The target was the Knr4/Smi1-like domain-containing protein from Bacteroides sp. 1_1_14.

Target sequence: MDRVEINAFFPIKERTNAFETIEVIAKDIWSRNLMPCNLLPFAMDSGGNYYALNLKNKKIYYYLTDEWDENASREYNFETNTRYIAQSFNYFINHFIEEEE

Starting minibinder: RRRFRLRFLPLAGEEEIDEREIELLGRALDDAADKIEKNGITDPEDIVEVLREIFSEAARRARR

Structure prediction before any mutation:
């Protein structure tokens, strides 16, 4: 991936400025079938796409929210919208990618 | 292509996320994945219950 930007991490505790906690956000996203429930979103960018941890393998993925193909299956869209970023959360945090000119 | 370091962006408003909170988040994420995979949990309602347990503990540790 050539460019990665994090706009906000989801909080682990309630904040006075009203962001929901990570488990509440995940429940909502999964109940709306926006992404598969083996992906746990923990952050988002300014474009409304998510950074998520895969609960089966602990790898980090970027999930595209606005590229849904109405002519394809849900499972195909879930897979197609999931983009691998990093081998672990620790690697992701320590090896963030910023674009330079 | 060159690799670039991401900039951490704090939540909007008056609060920032710090390294301690990032560390607690990372540990909680790993613990959740371990528990869910080890127990073969696939139902989203059961996954949410595991998350509530683990992230409630992480939240308690984040408070001083």
């Amino acid at each position: 991936m050539d460019r990665v930007e994090i706009n906000a991490f989801f909080p682990i505790k309630e904040r006075t400025n009203a962001f929901e906690t990570i488990e509440v956000i995940a429940k909502d996203i999964w109940s709306r079938n926006l992404m598969p429930c083996n992906l746990l979103p923990f952050a988002m960018d300014s474009g409304g796409n998510y950074y998520a941890l895969n609960l089966k393998n602990k790898k980090i993925y970027y999930y595209l929210t606005d590229e849904w193909d109405e002519n394809a299956s849900r499972e195909y869209n879930f897979e197609t919208n999931t983009r691998y970023i990093a081998q672990s959360f620790n690697y992701f945090i320590n090896h963030f990618i910023e674009e330079e000119e | 292509r060159r690799r670039f370091r991401l900039r951490f962006l704090p939540l909007a408003g008056e609060e920032e996320i710090d390294e301690r909170e990032i560390e607690l988040l990372g540990r909680a994420l790993d613990d959740a994945a371990d528990k869910i995979e080890k127990n073969g949990i696939t139902d989203p309602e059961d996954i949410v219950e595991v998350l509530r347990e683990i992230f409630s503990e992480a939240a308690r540790r984040a408070r001083r």

All structures and effects described here were predicted by computation and judged at the binding interface, not measured.

When it came to F8R/L9I, predicted binding stayed about where it was. In a binder loop, F8 had rested against target F9, whereas arginine found no lasting partner, and position 9 shifted from target N7 to E5. These loop contacts apparently contributed little in the starting pose.

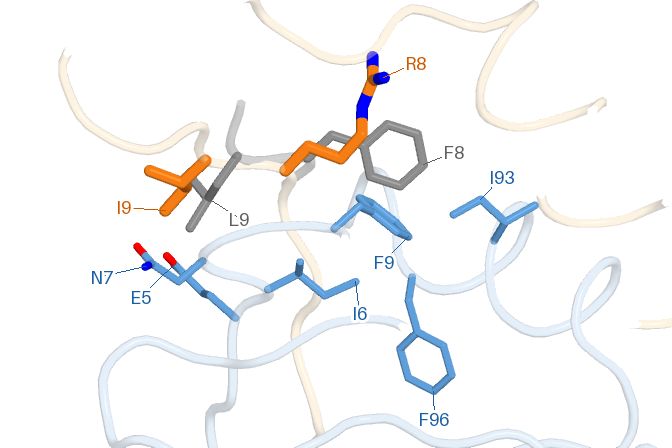
Binder swaps L9I and F8R near target E5, N7 and F9, with old side chains gray, new ones orange and target residues blue. Here and below, any dashes link polar atoms that lie close in one sampled model; some don't hold up in repeat predictions, and the text doesn't count them.

In terms of modelled binding, D30N/F55Y made the binder inferior to the running best. Position 30, in the first helix, only grazed target L53 and K58 either way, while position 55, in the second, kept target I12 and I22. Losing a negative charge near lysine or placing a hydroxyl among hydrophobic groups may have been costly, but the contacts did not settle it.

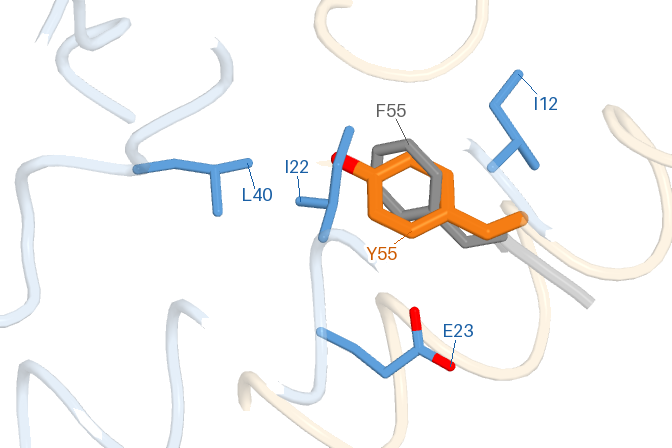
Binder swap F55Y with target I12, I22, E23 and L40.

The next candidate, F8Q/D34Y, tended to leave predicted binding alone. Glutamine gave up the contact with target F9, and tyrosine traded a first-helix salt bridge to target K58 for a glancing touch. Neither interaction seemed essential at this stage.

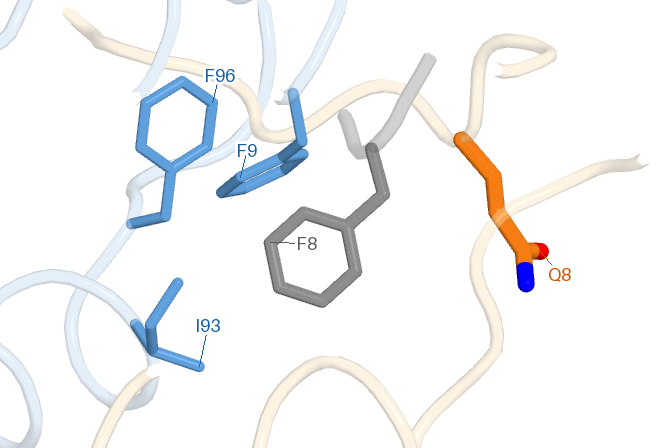
Binder swap F8Q with target F9, I93 and F96.

With L6I/P10G/L25Y/D30E present, the binder's hold was expected to tighten, and this candidate became the running best. In the first helix, Y25 kept leucine's contacts with target F9, I12 and F89, added I22, and hydrogen-bonded to the backbone of F10 and F42. Tyrosine suits such a site because its ring covers hydrophobic surface while its hydroxyl satisfies backbone groups. The longer binder E30 reached target K58, and G10 made no stable contact.

The pose also shifted. Binder position 6, in the first strand, left a hydrophobic cluster around target F96 for F9, while binder R2 and R3 engaged target N94, E99 and E100. No single swap could be credited.

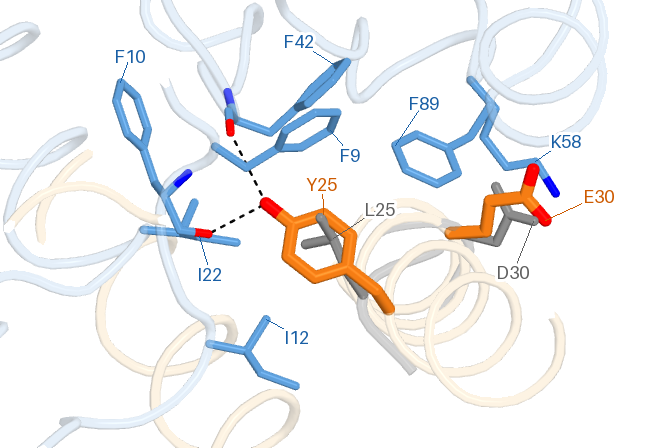
Binder swaps L25Y and D30E with target F9, F10, I12, I22, F42, K58 and F89.

Against the target, the F8Y/R63A variant was predicted to perform on par with the running best. In the new pose, either ring at binder position 8 lay against target F9, P11 and R15, so the hydroxyl added no evident contact. Binder R63, near the second helix's end, had only brushed target K13.

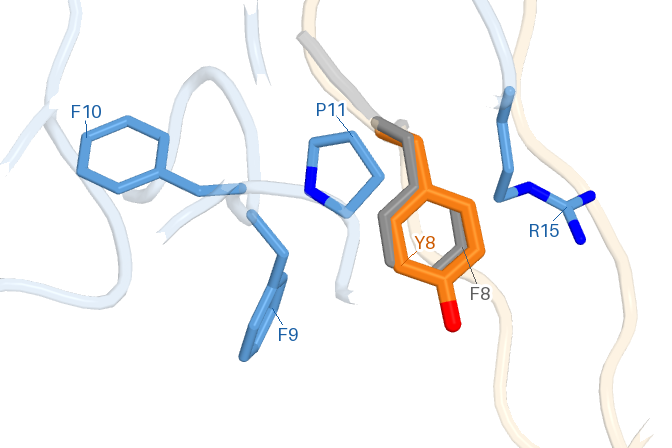
Binder swap F8Y with target F9, F10, P11 and R15.

With I6Y/I47F/V48W introduced, computed affinity fell sharply. Binder Y6 additionally reached target I97. In the second helix, F47 kept target W30 but exchanged C37 for L55, and W48 spread from target K27 and W30 to E23 and A26. Binder Y25, L29 and L51 each lost a contact, suggesting that the larger rings disturbed the helices' fit.

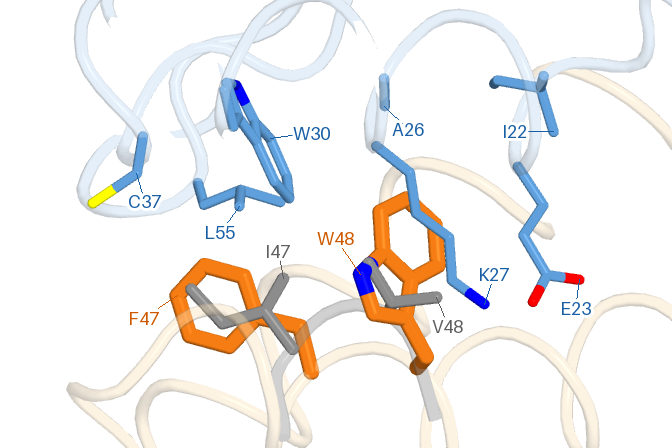
Binder swaps V48W and I47F with target E23, A26, K27, W30, C37 and L55.

As for R7Y/G26V/A59W, predicted binding got much worse. Binder R7 had secured its loop through hydrogen bonds to the backbone of target N7 and F9, but tyrosine bonded to E100 instead, and binder F8 lost target F9. On the helices, V26 pressed against target F89 and W59 still met K13. Displacement of the loop was a plausible cause, though crowding could also have contributed.

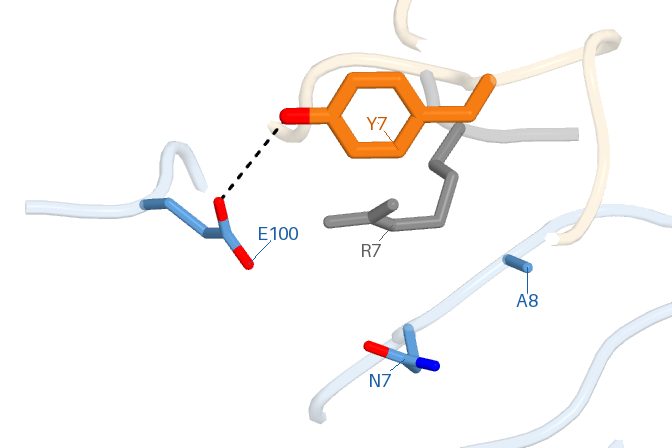
Binder swap R7Y with target N7, A8 and E100.

For modelled binding, F8W/L9A/E16L made the binder superior to the running best, and it took over that role. The broader W8 ring added target F10 to F9, P11 and R15. Binder A9 lost target A8 but retained F10 and the backbone bond to F9. In the second strand, L16 kept contact with target E100 while removing a like-charge pairing. Better coverage and less repulsion may both have helped, and binder R5 also gained a backbone bond to target E98.

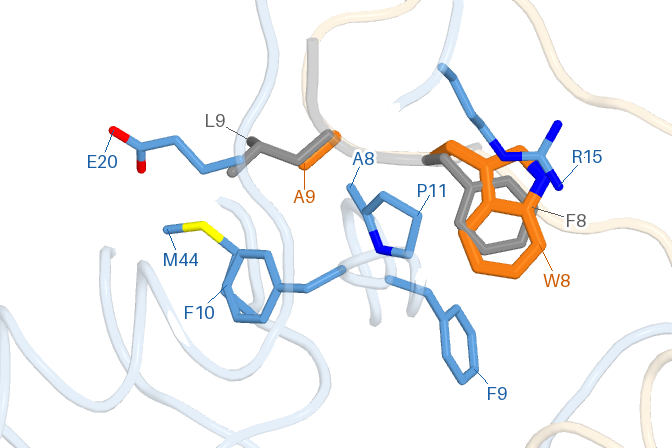
Binder swaps L9A and F8W with target A8, F9, F10, P11 and R15.

Next came I6V/W8F/Y25L, which tended to worsen predicted binding. Binder V6 still touched target F9, and F8 kept all of tryptophan's partners. L25, however, lost target P11 and I22 and, lacking a hydroxyl, both backbone hydrogen bonds. That was the likeliest source of the decline.

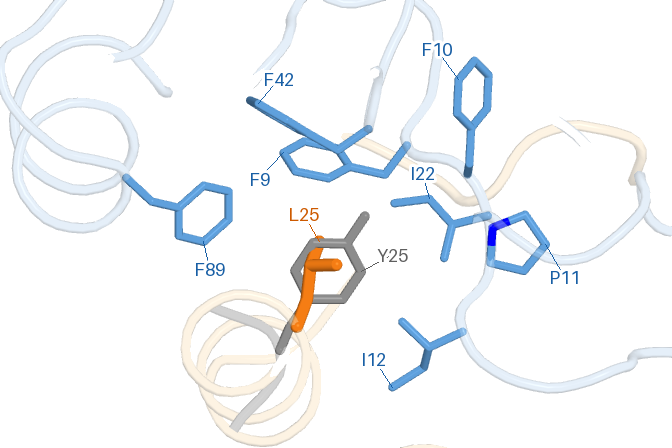
Binder swap Y25L with target F9, F10, P11, I12, I22, F42 and F89.

Given F4M/E15Y/I36M/A59H, the binder's hold was expected to loosen. In the strands, M4 kept target I93 and I97 but lost E99, and Y15 forfeited a salt bridge to target R15. On the helices, M36 still met target L55, whereas H59 let go of K13. Binder R5 and R7 also lost hydrogen bonds, so the cost may have been spread widely.

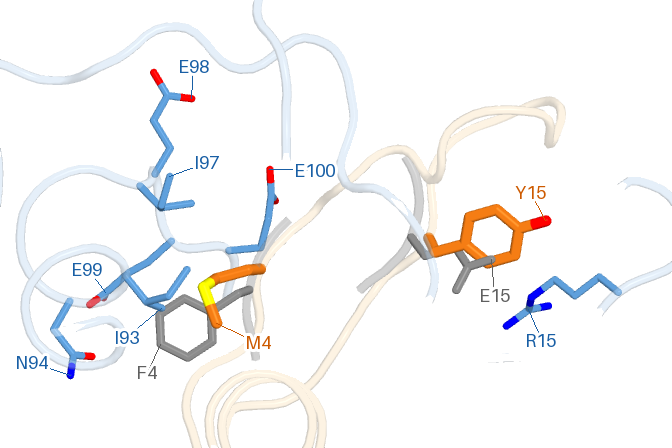
Binder swaps F4M and E15Y with target R15, I93, I97 and E99.

The R2I/F4M/D34T variant was predicted to perform worse than the running best. Near the binder's N-terminus, isoleucine could not reproduce arginine's hydrogen bond to target N94 or salt bridge to E99, and M4 again lost E99. Binder T34 replaced the salt bridge to target K58 with a hydrogen bond. Since D34 had earlier seemed dispensable, a weaker grip on the target's acidic tail was the more probable explanation.

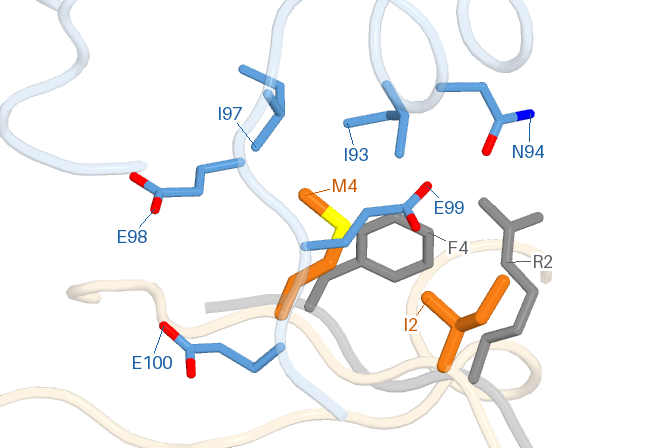
Binder swaps F4M and R2I with target I93, N94, I97 and E99.

Once L16F/Y25W/L29A/E30F was introduced, computed affinity dropped steeply. Binder F16 and F30 kept target E100 and K58, respectively. W25 remained among hydrophobic residues but lost target F9, P11 and tyrosine's backbone bonds. One helical turn along, A29 lost target F42 and F89 and scarcely reached L53. Together these swaps probably hollowed out the center of the interface.

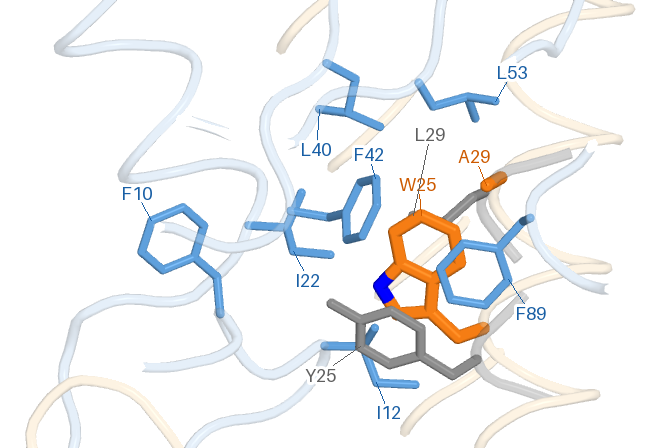
Binder swaps Y25W and L29A with target F10, I12, I22, F42, L53 and F89.

When it came to A9I/Y25L/E30D, predicted binding got worse. Binder I9 reached target I25 but lost the backbone bond to F9, while D30 still touched target K58. L25 again gave up the hydrogen bonds to target F10 and F42, reinforcing the inference that hydrophobic contact alone served this site less well.

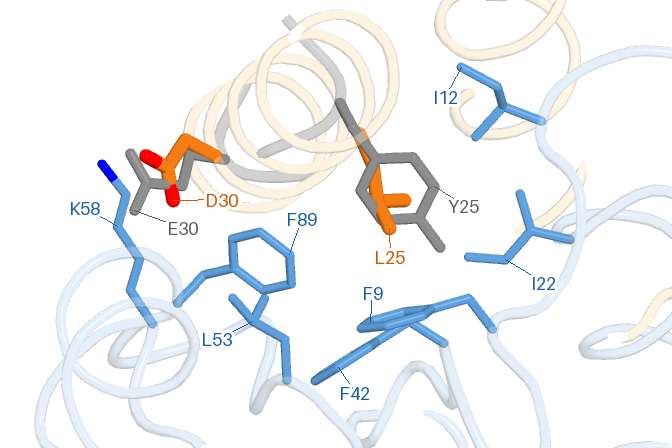
Binder swaps Y25L and E30D with target F9, I12, I22, F42, K58 and F89.

In modelled binding, R7E/A9S/L29I/D34N left the binder far inferior to the running best. Binder E7 lost the hydrogen bond to target N7, S9 had no steady partner, and W8 lost target F9. In the first helix, I29 exchanged target F89 for I22, and N34 reduced the salt bridge with target K58 to a hydrogen bond. Binder R5 moved from target E98 to F9, suggesting that the strand and loop had slipped out of register.

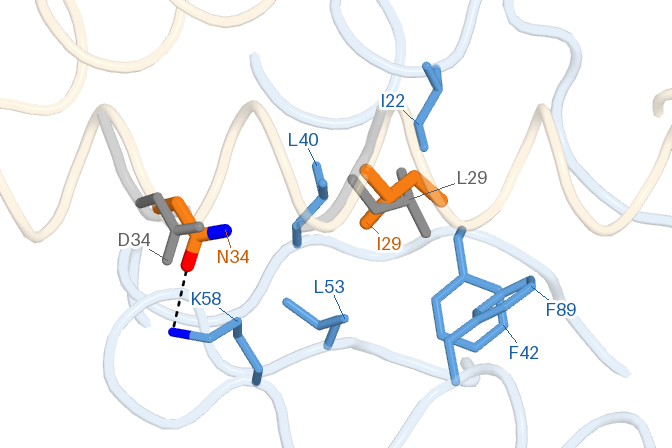
Binder swaps L29I and D34N with target I22, F42, L53, K58 and F89.

The candidate R1S/L11D tended to improve predicted binding and became the running best. Binder position 1 had no stable contact either way. In the loop, L11 had only skimmed target R15, T16 and N17, whereas aspartate formed a salt bridge with R15. This charge pairing probably explained the gain, although binder E21 lost its own bridge to that arginine.

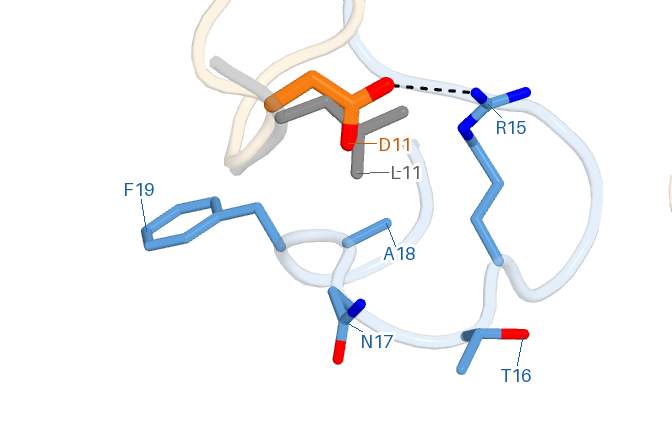
Binder swap L11D with target R15, T16 and N17.

With L16Y/L29I present, the binder's grip was expected to hold about steady, so the running best was retained. Binder Y16 met target E100 as leucine had. I29 kept target L53 and gained I22 while losing F42 and F89. This tolerance suggested that L29I had not been the main problem in the earlier candidate that carried it.

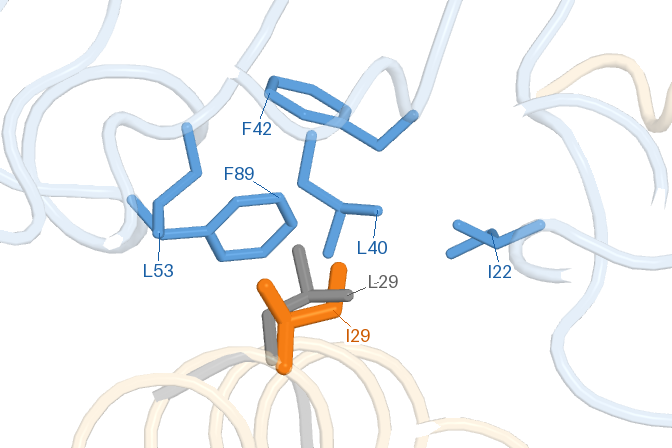
Binder swap L29I with target I22, F42, L53 and F89.

The overall best design carried R1S/L6I/F8W/L9A/P10G/L11D/E16L/L25Y/D30E. It was predicted to bind far better than the start, with a confidently modelled interface.

Final sequence: SRRFRIRWAGDAGEELIDEREIELYGRALEDAADKIEKNGITDPEDIVEVLREIFSEAARRARR

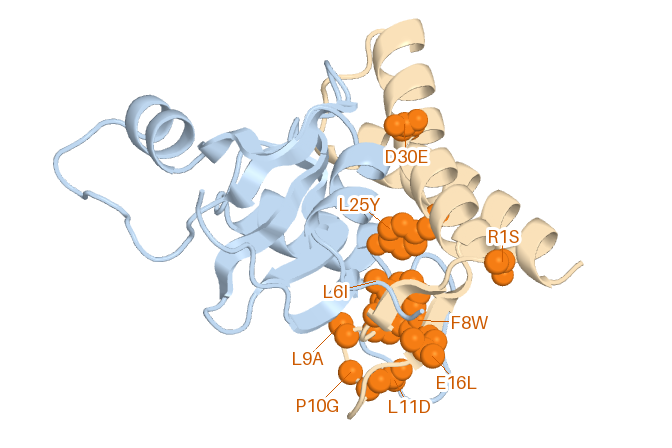
The final complex, with the target pale blue, the binder pale orange and side chains that differ from the start as orange spheres.

Overall, the predictions favored tyrosine at binder position 25, filling the target's hydrophobic patch around F9, I12, I22 and F89 while bonding to the backbone of F10 and F42. Beside it, they favored leucine or isoleucine at 29. In the binder's loop, the preferred combination was R7, an aromatic at 8 and a small A9, pairing with the backbone of target F9.

At the edges, the predictions favored complementary charges: binder R2 and R5 toward the target's acidic tail, an uncharged residue at 16 beside target E100, and binder D11 and E15 toward target R15. Binder F4 against target I93 and I97, and F55 against target I12 and I22, were also worth keeping. The changes to avoid, each seen only in combination with others, were replacing Y25 or R7, shrinking position 29 to alanine, stripping the contacts of R2 and F4, and putting large rings at 47 and 48 against target W30.